The target is a winged helix-turn-helix DNA-binding protein from Bacteroidales, or possibly one domain of it.

Target sequence: MNYNANVGNDVGNDMNDREMQLINLIRKEPKITAKDIANILNLSKRQCERIIADLKNKGMLSRRGTNRTGYWKVEDL

Starting nanobody, numbered sequentially along the chain: QVQLQESGGGLVQAGGSLRLTCALSERAASMKLLGWFRQPPGKEREFVASLATRFGITHYTDSVKGRFTISRDNAENTLYLQMNSLKTEDTAVYYCAAADSYRMTSVEAMDYWGQGTQVTVSS

A model of the two together, with the target as the first chain:
Amino acid sequence: MNYNANVGNDVGNDMNDREMQLINLIRKEPKITAKDIANILNLSKRQCERIIADLKNKGMLSRRGTNRTGYWKVEDL
Amino acid sequence: QVQLQESGGGLVQAGGSLRLTCALSERAASMKLLGWFRQPPGKEREFVASLATRFGITHYTDSVKGRFTISRDNAENTLYLQMNSLKTEDTAVYYCAAADSYRMTSVEAMDYWGQGTQVTVSS
Repeated sequence: MNYNANVGNDVGNDMNDREMQLINLIRKEPKITAKDIANILNLSKRQCERIIADLKNKGMLSRRGTNRTGYWKVEDL
Repeated sequence: QVQLQESGGGLVQAGGSLRLTCALSERAASMKLLGWFRQPPGKEREFVASLATRFGITHYTDSVKGRFTISRDNAENTLYLQMNSLKTEDTAVYYCAAADSYRMTSVEAMDYWGQGTQVTVSS
């Protein structure tokens, strides 16, 4: 498959590139912390929080468990 | 225990290429973060490239983007730095490093260091 268009922002209906990267980290490590996500993706704390909030608002991500046993769940949709 | 050993340094002409190798103990190869750092003459140690091992995600300092590639061989417990289009400002002692954290570009976050290998780029 060839593109002439730039393979940049995925303006699809579900997720952009940063959100997809975050979801992929979580799928590999559901107990990953937001701090580690921010570090791995070279994001500020605020940027990371916005991405997480957006995914939660879309129903694609939820936080499960308690403060000490918490993990992320990627929701099927 | 955690052991890292660099090799492959040497003298190379500007525009040339060199591949650095870091032999990793099993413990070092299993750490969260592997990276390359360098200390140019008269300067402090600085970040070059890093690899988040479980995720395969890499970061590079701006001056080496497009020229340097960090990679690893899981079967041989070896970390590589392929350095292409070398410039005289790339002259430095190069160190491999490992950390049990994901602070991808931080010298201060590295827990273990190799001994270093000298790279000299002549014009």

The structures and binding outcomes described here are all computed predictions, not measurements.

## Design 1

With the starting nanobody as the baseline, what does L to V at position 33, in CDR1, do?

Result: The change is predicted to improve binding, and this design becomes the baseline. Neither side chain makes a lasting contact with the target, so the contacts do not explain the gain.

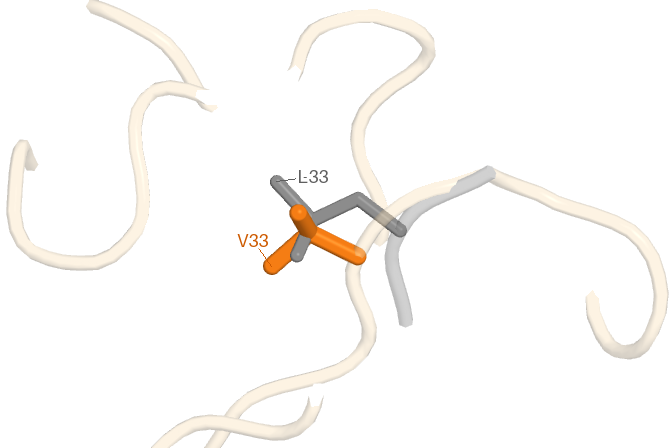
L to V at position 33, with no target residue near enough to draw; close-ups show old side chains in gray, new ones in orange and target residues in blue. Here and below, any dashes link polar atoms that lie close in one sampled model; the text follows the consensus of the predictions, so the two can differ.

## Design 2

What follows from R to S at position 54 and I to L at position 57, both in CDR2?

Result: Predicted affinity decreases sharply, and the baseline stays. R54 forms a salt bridge with target E29 and a hydrogen bond to the backbone of target K28. The short, neutral serine manages only a backbone hydrogen bond with K28. Meanwhile, I57 rests against target L25 and I40, whereas leucine reaches only I40. Either loss could matter.

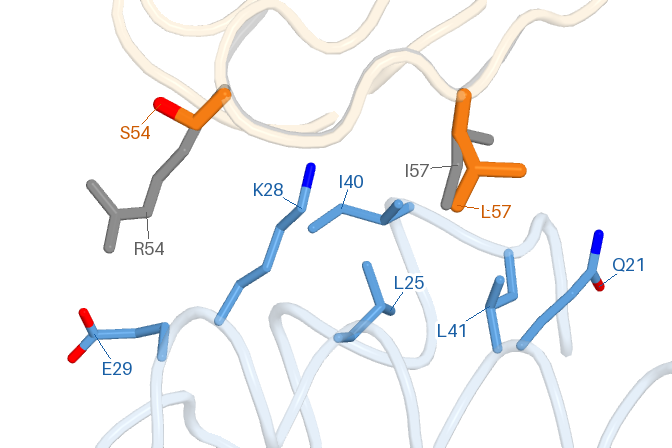
R to S at position 54 and I to L at position 57, with target L25, K28, E29 and I40.

## Design 3

How does the nanobody fare with Y to G at position 102 and R to L at position 103, in CDR3?

Result: The modelled interaction gets much weaker, with no reliable binding arrangement, and neither change is kept. In the baseline, Y102 lies against target D36 and I40, while R103 only grazes target N39. Glycine removes the ring and makes the loop more flexible, so it is the likelier cause, though it is not tested alone.

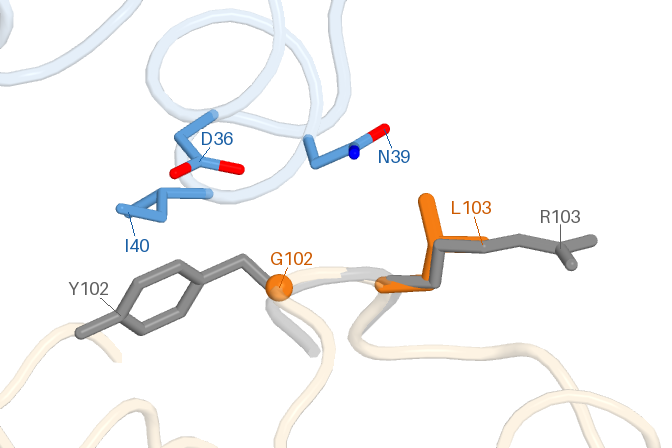
Y to G at position 102 and R to L at position 103, overlaid on the baseline pose beside target D36, N39 and I40.

## Design 4

What happens with R to L at position 54 and Y to L at position 102?

Result: The pair is expected to hurt badly and is dropped. The complex is too uncertain to assign new contacts. Leucine cannot make R54's polar links to target K28 and E29, and it lacks the flat face that Y102 lays on target D36 and I40. The two effects cannot be separated here.

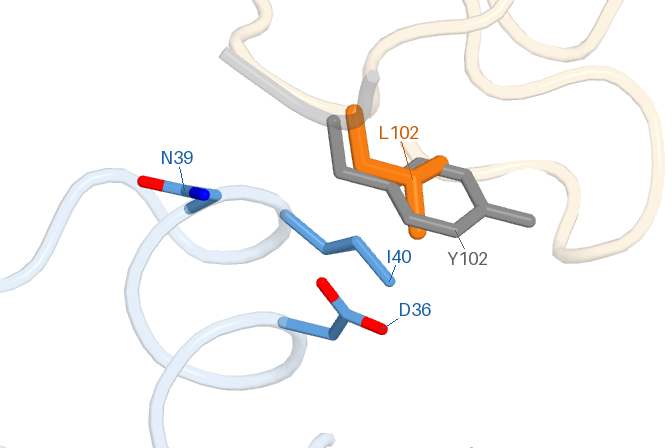
Y to L at position 102, with target D36, N39 and I40.

## Design 5

What is the effect of I to V at position 57 with Y to W at position 102?

Result: Predicted affinity increases, and both changes enter the baseline. The smaller V57 keeps target I40 and trades target L25 for L41, all hydrophobic helix residues. W102 meets target D36 and I40 as tyrosine does, but with a broader ring that may cover them better. Neither change can claim the gain alone.

Elsewhere, binder F55 gains a backbone hydrogen bond with target K28, while binder R54 loses both its hydrogen bond and its salt bridge. Those links of R54 therefore appear dispensable.

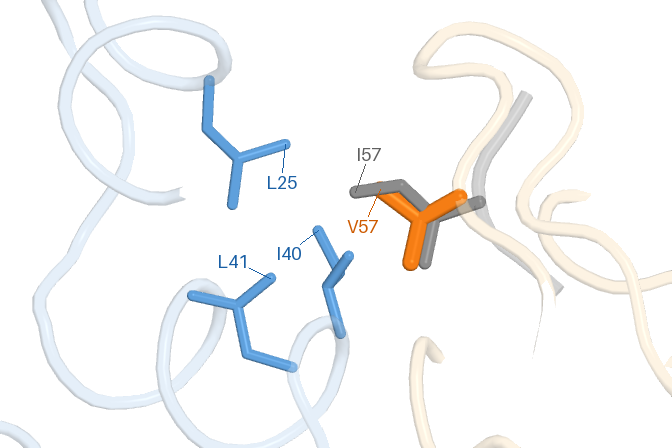
I to V at position 57, with target L25, I40 and L41.

## Design 6

Does T to L at position 105, in CDR3, make a difference?

Result: Predicted binding is essentially unchanged, so T105 stays. Threonine only brushes target N42, and leucine sits more fully against it. N42 is a polar loop residue, and hydrophobic contact with it probably earns little.

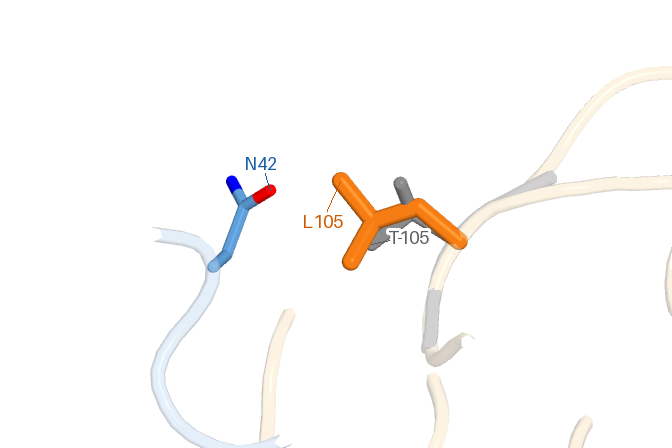
T to L at position 105, with target N42.

## Design 7

What does F to D at position 55, in CDR2, do?

Result: This change is predicted to impair binding severely and is discarded. F55 nestles among target L25, K28, E29, I32 and I40, and with aspartate no dependable placement emerges. A small, charged group probably suits this site poorly: it leaves hydrophobic side chains uncovered and brings negative charge near E29.

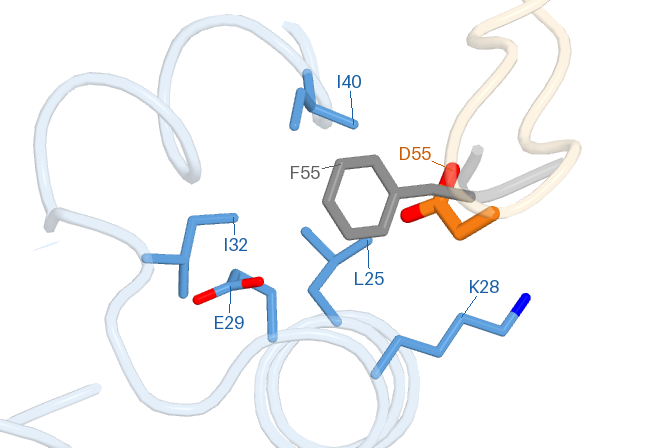
F to D at position 55, overlaid on the baseline pose among target L25, K28, E29, I32 and I40.

## Design 8

What comes of R to E at position 103 and T to E at position 105?

Result: The modelled interaction gets weaker, and the baseline stands. E103 skims target K35 and N39 without forming a salt bridge, and E105 touches target N42 as lightly as threonine does. Binder R54 regains its salt bridge with target E29, but binder F55 loses its backbone hydrogen bond, and binder V57 and H59 both leave target L41. The added charges seem to unsettle CDR2 while gaining no firm partner.

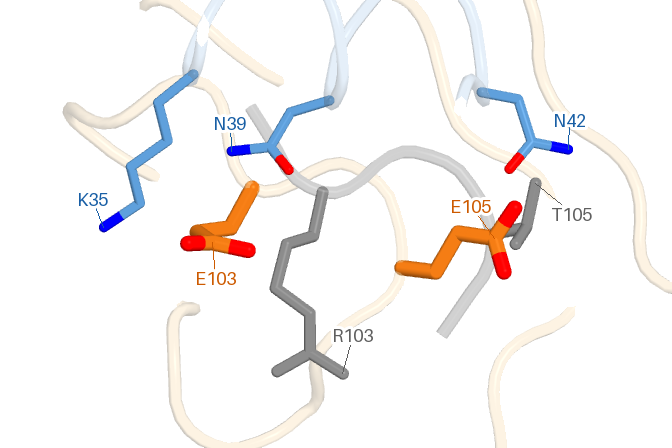
R to E at position 103 and T to E at position 105, with target K35, N39 and N42.

## Design 9

How do F to W at position 55 and T to I at position 105 affect the complex?

Result: Together they are expected to hurt greatly, and neither is adopted. W55 still contacts target L25, K28, I32 and I40, but leaves E29 and hydrogen-bonds to the backbone of L25 in place of the bond with K28. Binder V57 loses target L41, although R54's salt bridge returns. I105 leans on target N42 much as the harmless leucine does in design 6. This suggests, without isolating it, that tryptophan is too bulky at position 55.

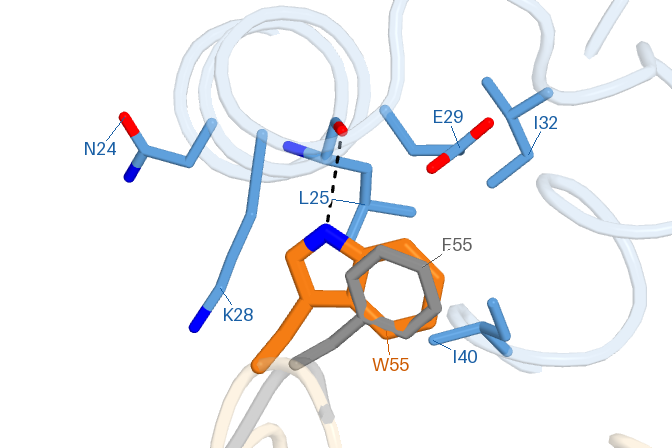
F to W at position 55, with target L25, K28, E29, I32 and I40.

## Design 10

What about V to I at position 57 with M to P at position 104, in CDR3?

Result: Predicted affinity falls steeply, so V57 and M104 remain. Both baseline residues touch target I40, and neither replacement does: I57 contacts target L25 and L41, and P104 contacts target N39. Binder R54 recovers its links to target K28 and E29, while F55 loses its backbone hydrogen bond. Uncovering I40 is a plausible cause, and proline may also distort the loop.

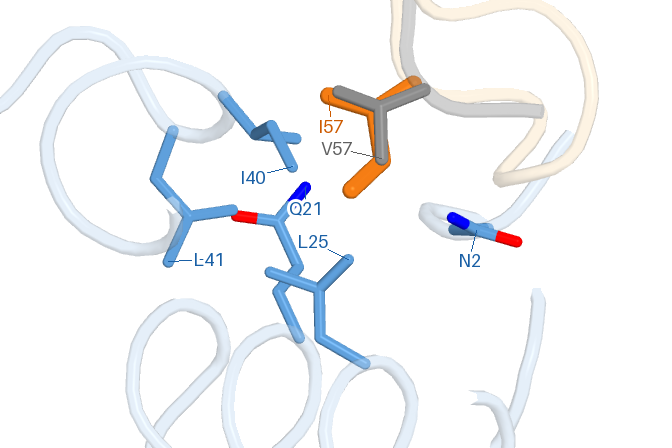
V to I at position 57, with target L25, I40 and L41.

## Design 11

What is the outcome of R to D at position 103 alone?

Result: It is predicted to impair binding and is not kept. Arginine's faint contact with target N39 disappears, which seems too little to explain the decline. Design 8 also places an acid here, so negative charge may be unwelcome, perhaps because target D36 lies beside the neighboring binder residue W102.

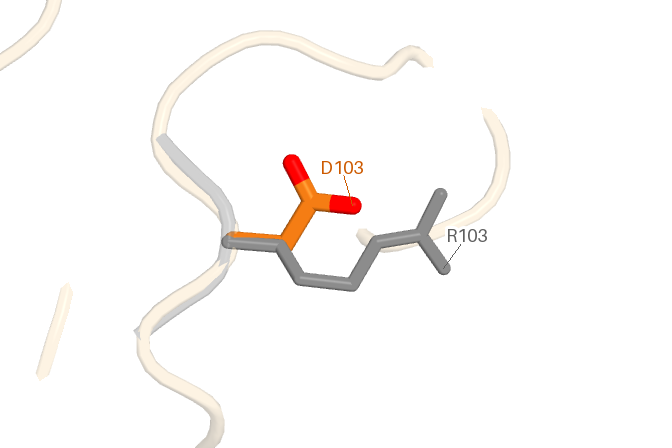
R to D at position 103, with the old binder overlaid on the new pose and no target residue near enough to draw.

## Design 12

What happens with R to F at position 54 and R to I at position 103?

Result: The modelled interaction gets stronger, and this design becomes the baseline. The nanobody shifts on the target. R54 in the preceding baseline only grazes target K28 and E29, whereas F54 settles against K28, whose long side chain offers a good surface for an aromatic ring. I103 touches target N39 as lightly as arginine does. The contacts point toward F54, but the two changes are not separated.

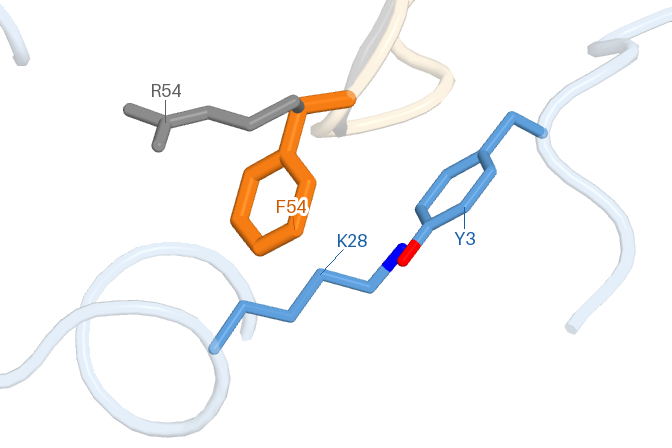
R to F at position 54, with the old binder overlaid on the new pose beside target Y3 and K28.

## Design 13

What do F to T at position 54 and G to L at position 56, in CDR2, do?

Result: Predicted affinity decreases, and both changes are dropped. T54 hardly reaches target K28. L56 brushes the same residue, where glycine has no lasting contact. The binder moves, and its V57 loses target L41. Two glancing contacts apparently do not replace the ring, and losing glycine may also strain the loop.

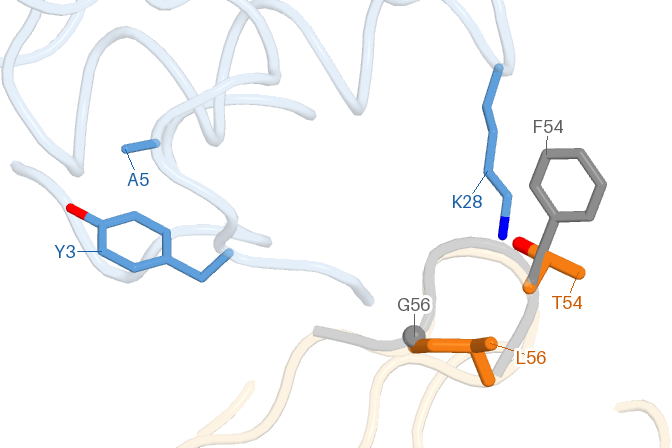
F to T at position 54 and G to L at position 56, with target Y3, A5 and K28.

## Design 14

Does T to I at position 58, in CDR2, matter?

Result: The modelled interaction stays about as strong, and T58 is retained. The binder's placement shifts, but neither side chain engages the target consistently, so the extra hydrophobic surface seems to have nothing to cover.

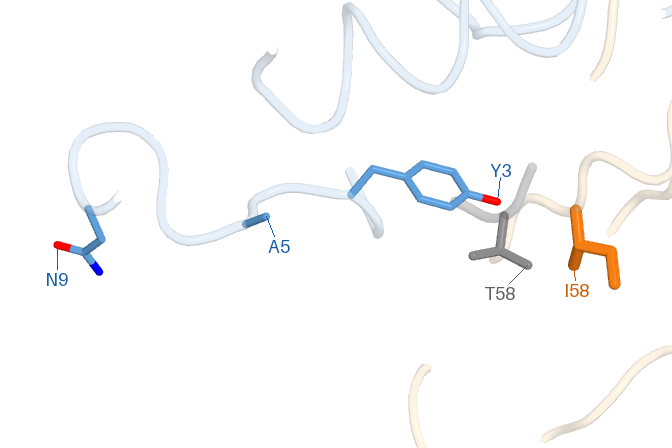
T to I at position 58, with target Y3, A5 and N9.

## Design 15

How does the complex respond to F to L at position 54 and W to Y at position 102?

Result: The pair is predicted to impair binding heavily, and the baseline holds. L54 still lies against target K28 and adds a backbone hydrogen bond with it, while Y102 keeps target D36 and I40. However, the binder shifts and its V57 loses target L41. With so much preserved, the contacts explain little of the drop, though both replacements are smaller and may fit less snugly.

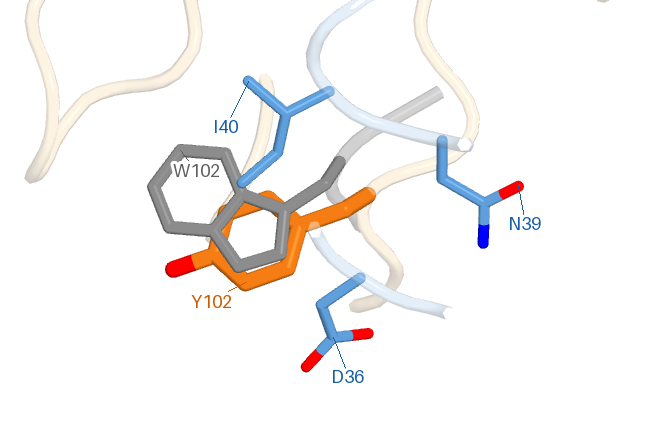
W to Y at position 102, with target D36, N39 and I40.

## Design 16

What is the effect of T to S at position 105?

Result: It is expected neither to help nor to hurt appreciably, so T105 stays. The binder moves, and both its S105 and H59 form hydrogen bonds with target N42. Such bonds often just replace bonds to water, which may be why they bring no clear gain.

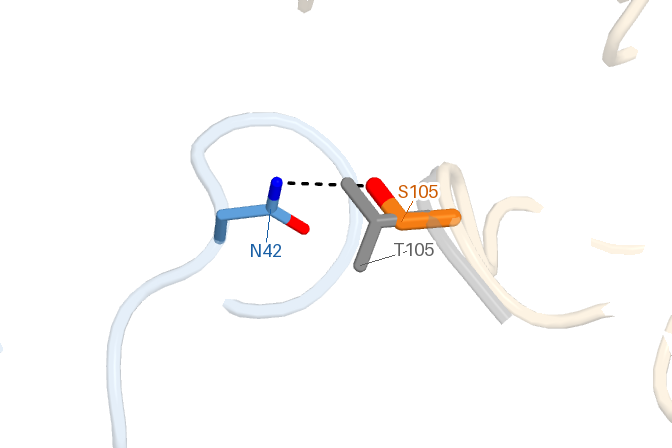
T to S at position 105, with target N42.

## Design 17

What follows from F to P at position 55 and T to N at position 105?

Result: The modelled interaction gets far weaker, with no trustworthy binding geometry, and neither change is carried forward. Proline removes the ring from among target L25, K28, E29, I32 and I40, and constrains the backbone. T105 only skims target N42 and tolerates leucine and serine, so P55 is the more probable cause.

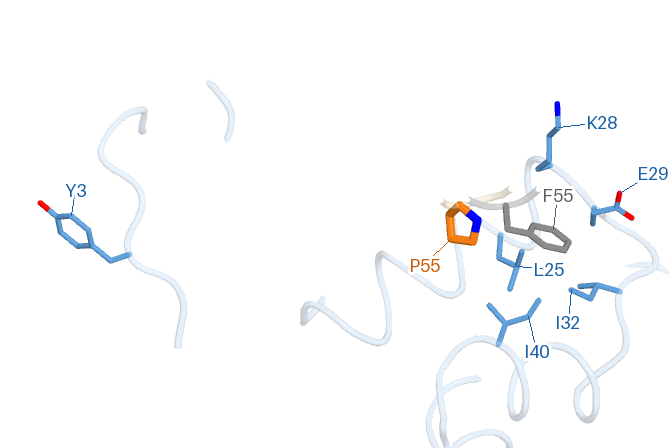
F to P at position 55, with target L25, K28, E29, I32 and I40.

## Design 18

What does F to L at position 54 do by itself?

Result: Predicted affinity decreases, and F54 is kept. The binder shifts, and leucine makes only slight contact with target K28, suggesting that a flat ring fits better than a branched chain. The decline is milder than in design 15, which implies that W to Y at position 102 adds a cost there.

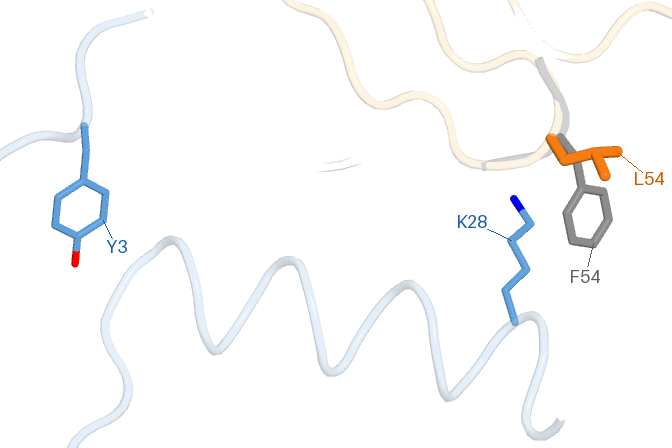
F to L at position 54, with target Y3 and K28.

## The final design

Design 12 is the best overall, with a confidently modelled interface and predicted binding far better than the starting nanobody's. It carries L to V at position 33, R to F at position 54, I to V at position 57, Y to W at position 102 and R to I at position 103.

Final sequence: QVQLQESGGGLVQAGGSLRLTCALSERAASMKVLGWFRQPPGKEREFVASLATFFGVTHYTDSVKGRFTISRDNAENTLYLQMNSLKTEDTAVYYCAAADSWIMTSVEAMDYWGQGTQVTVSS

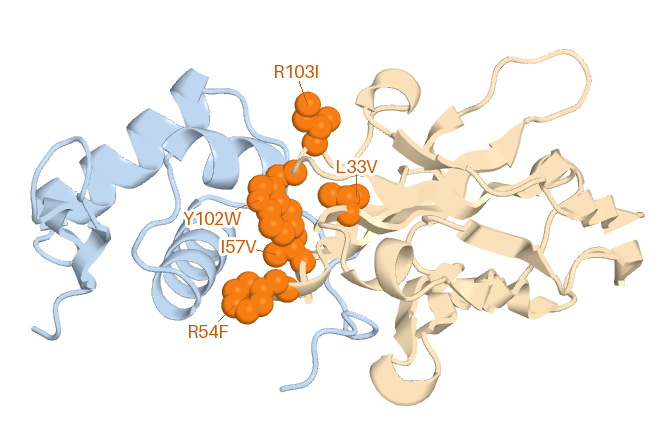
The whole final complex, with the target in pale blue, the binder in pale orange and side chains that differ from the start as orange spheres.

## What this target wants

The predictions favor hydrophobic and aromatic side chains gathered around target I40. Binder position 55 is central and prefers phenylalanine, which fits among target L25, K28, E29, I32 and I40. Position 54 also favors phenylalanine, against target K28, and position 102 favors tryptophan, over target D36 and I40. The compact binder V57 spans target I40 and L41, and binder M104 adds cover on I40. Binder H59, never varied, hydrogen-bonds to the backbone of target I40 and rests against L41 and N42.

Away from this core, valine is favored at binder position 33 for reasons the contacts do not reveal, and isoleucine is accepted at 103. Isoleucine at 58 and leucine or serine at 105 make little predicted difference.

The predictions argue against replacing F55, shrinking the rings at 54 and 102, placing an acid at 103, or pulling binder positions 57 and 104 away from target I40 and L41. They give no reason to chase a salt bridge with target E29 or extra contact with target N42.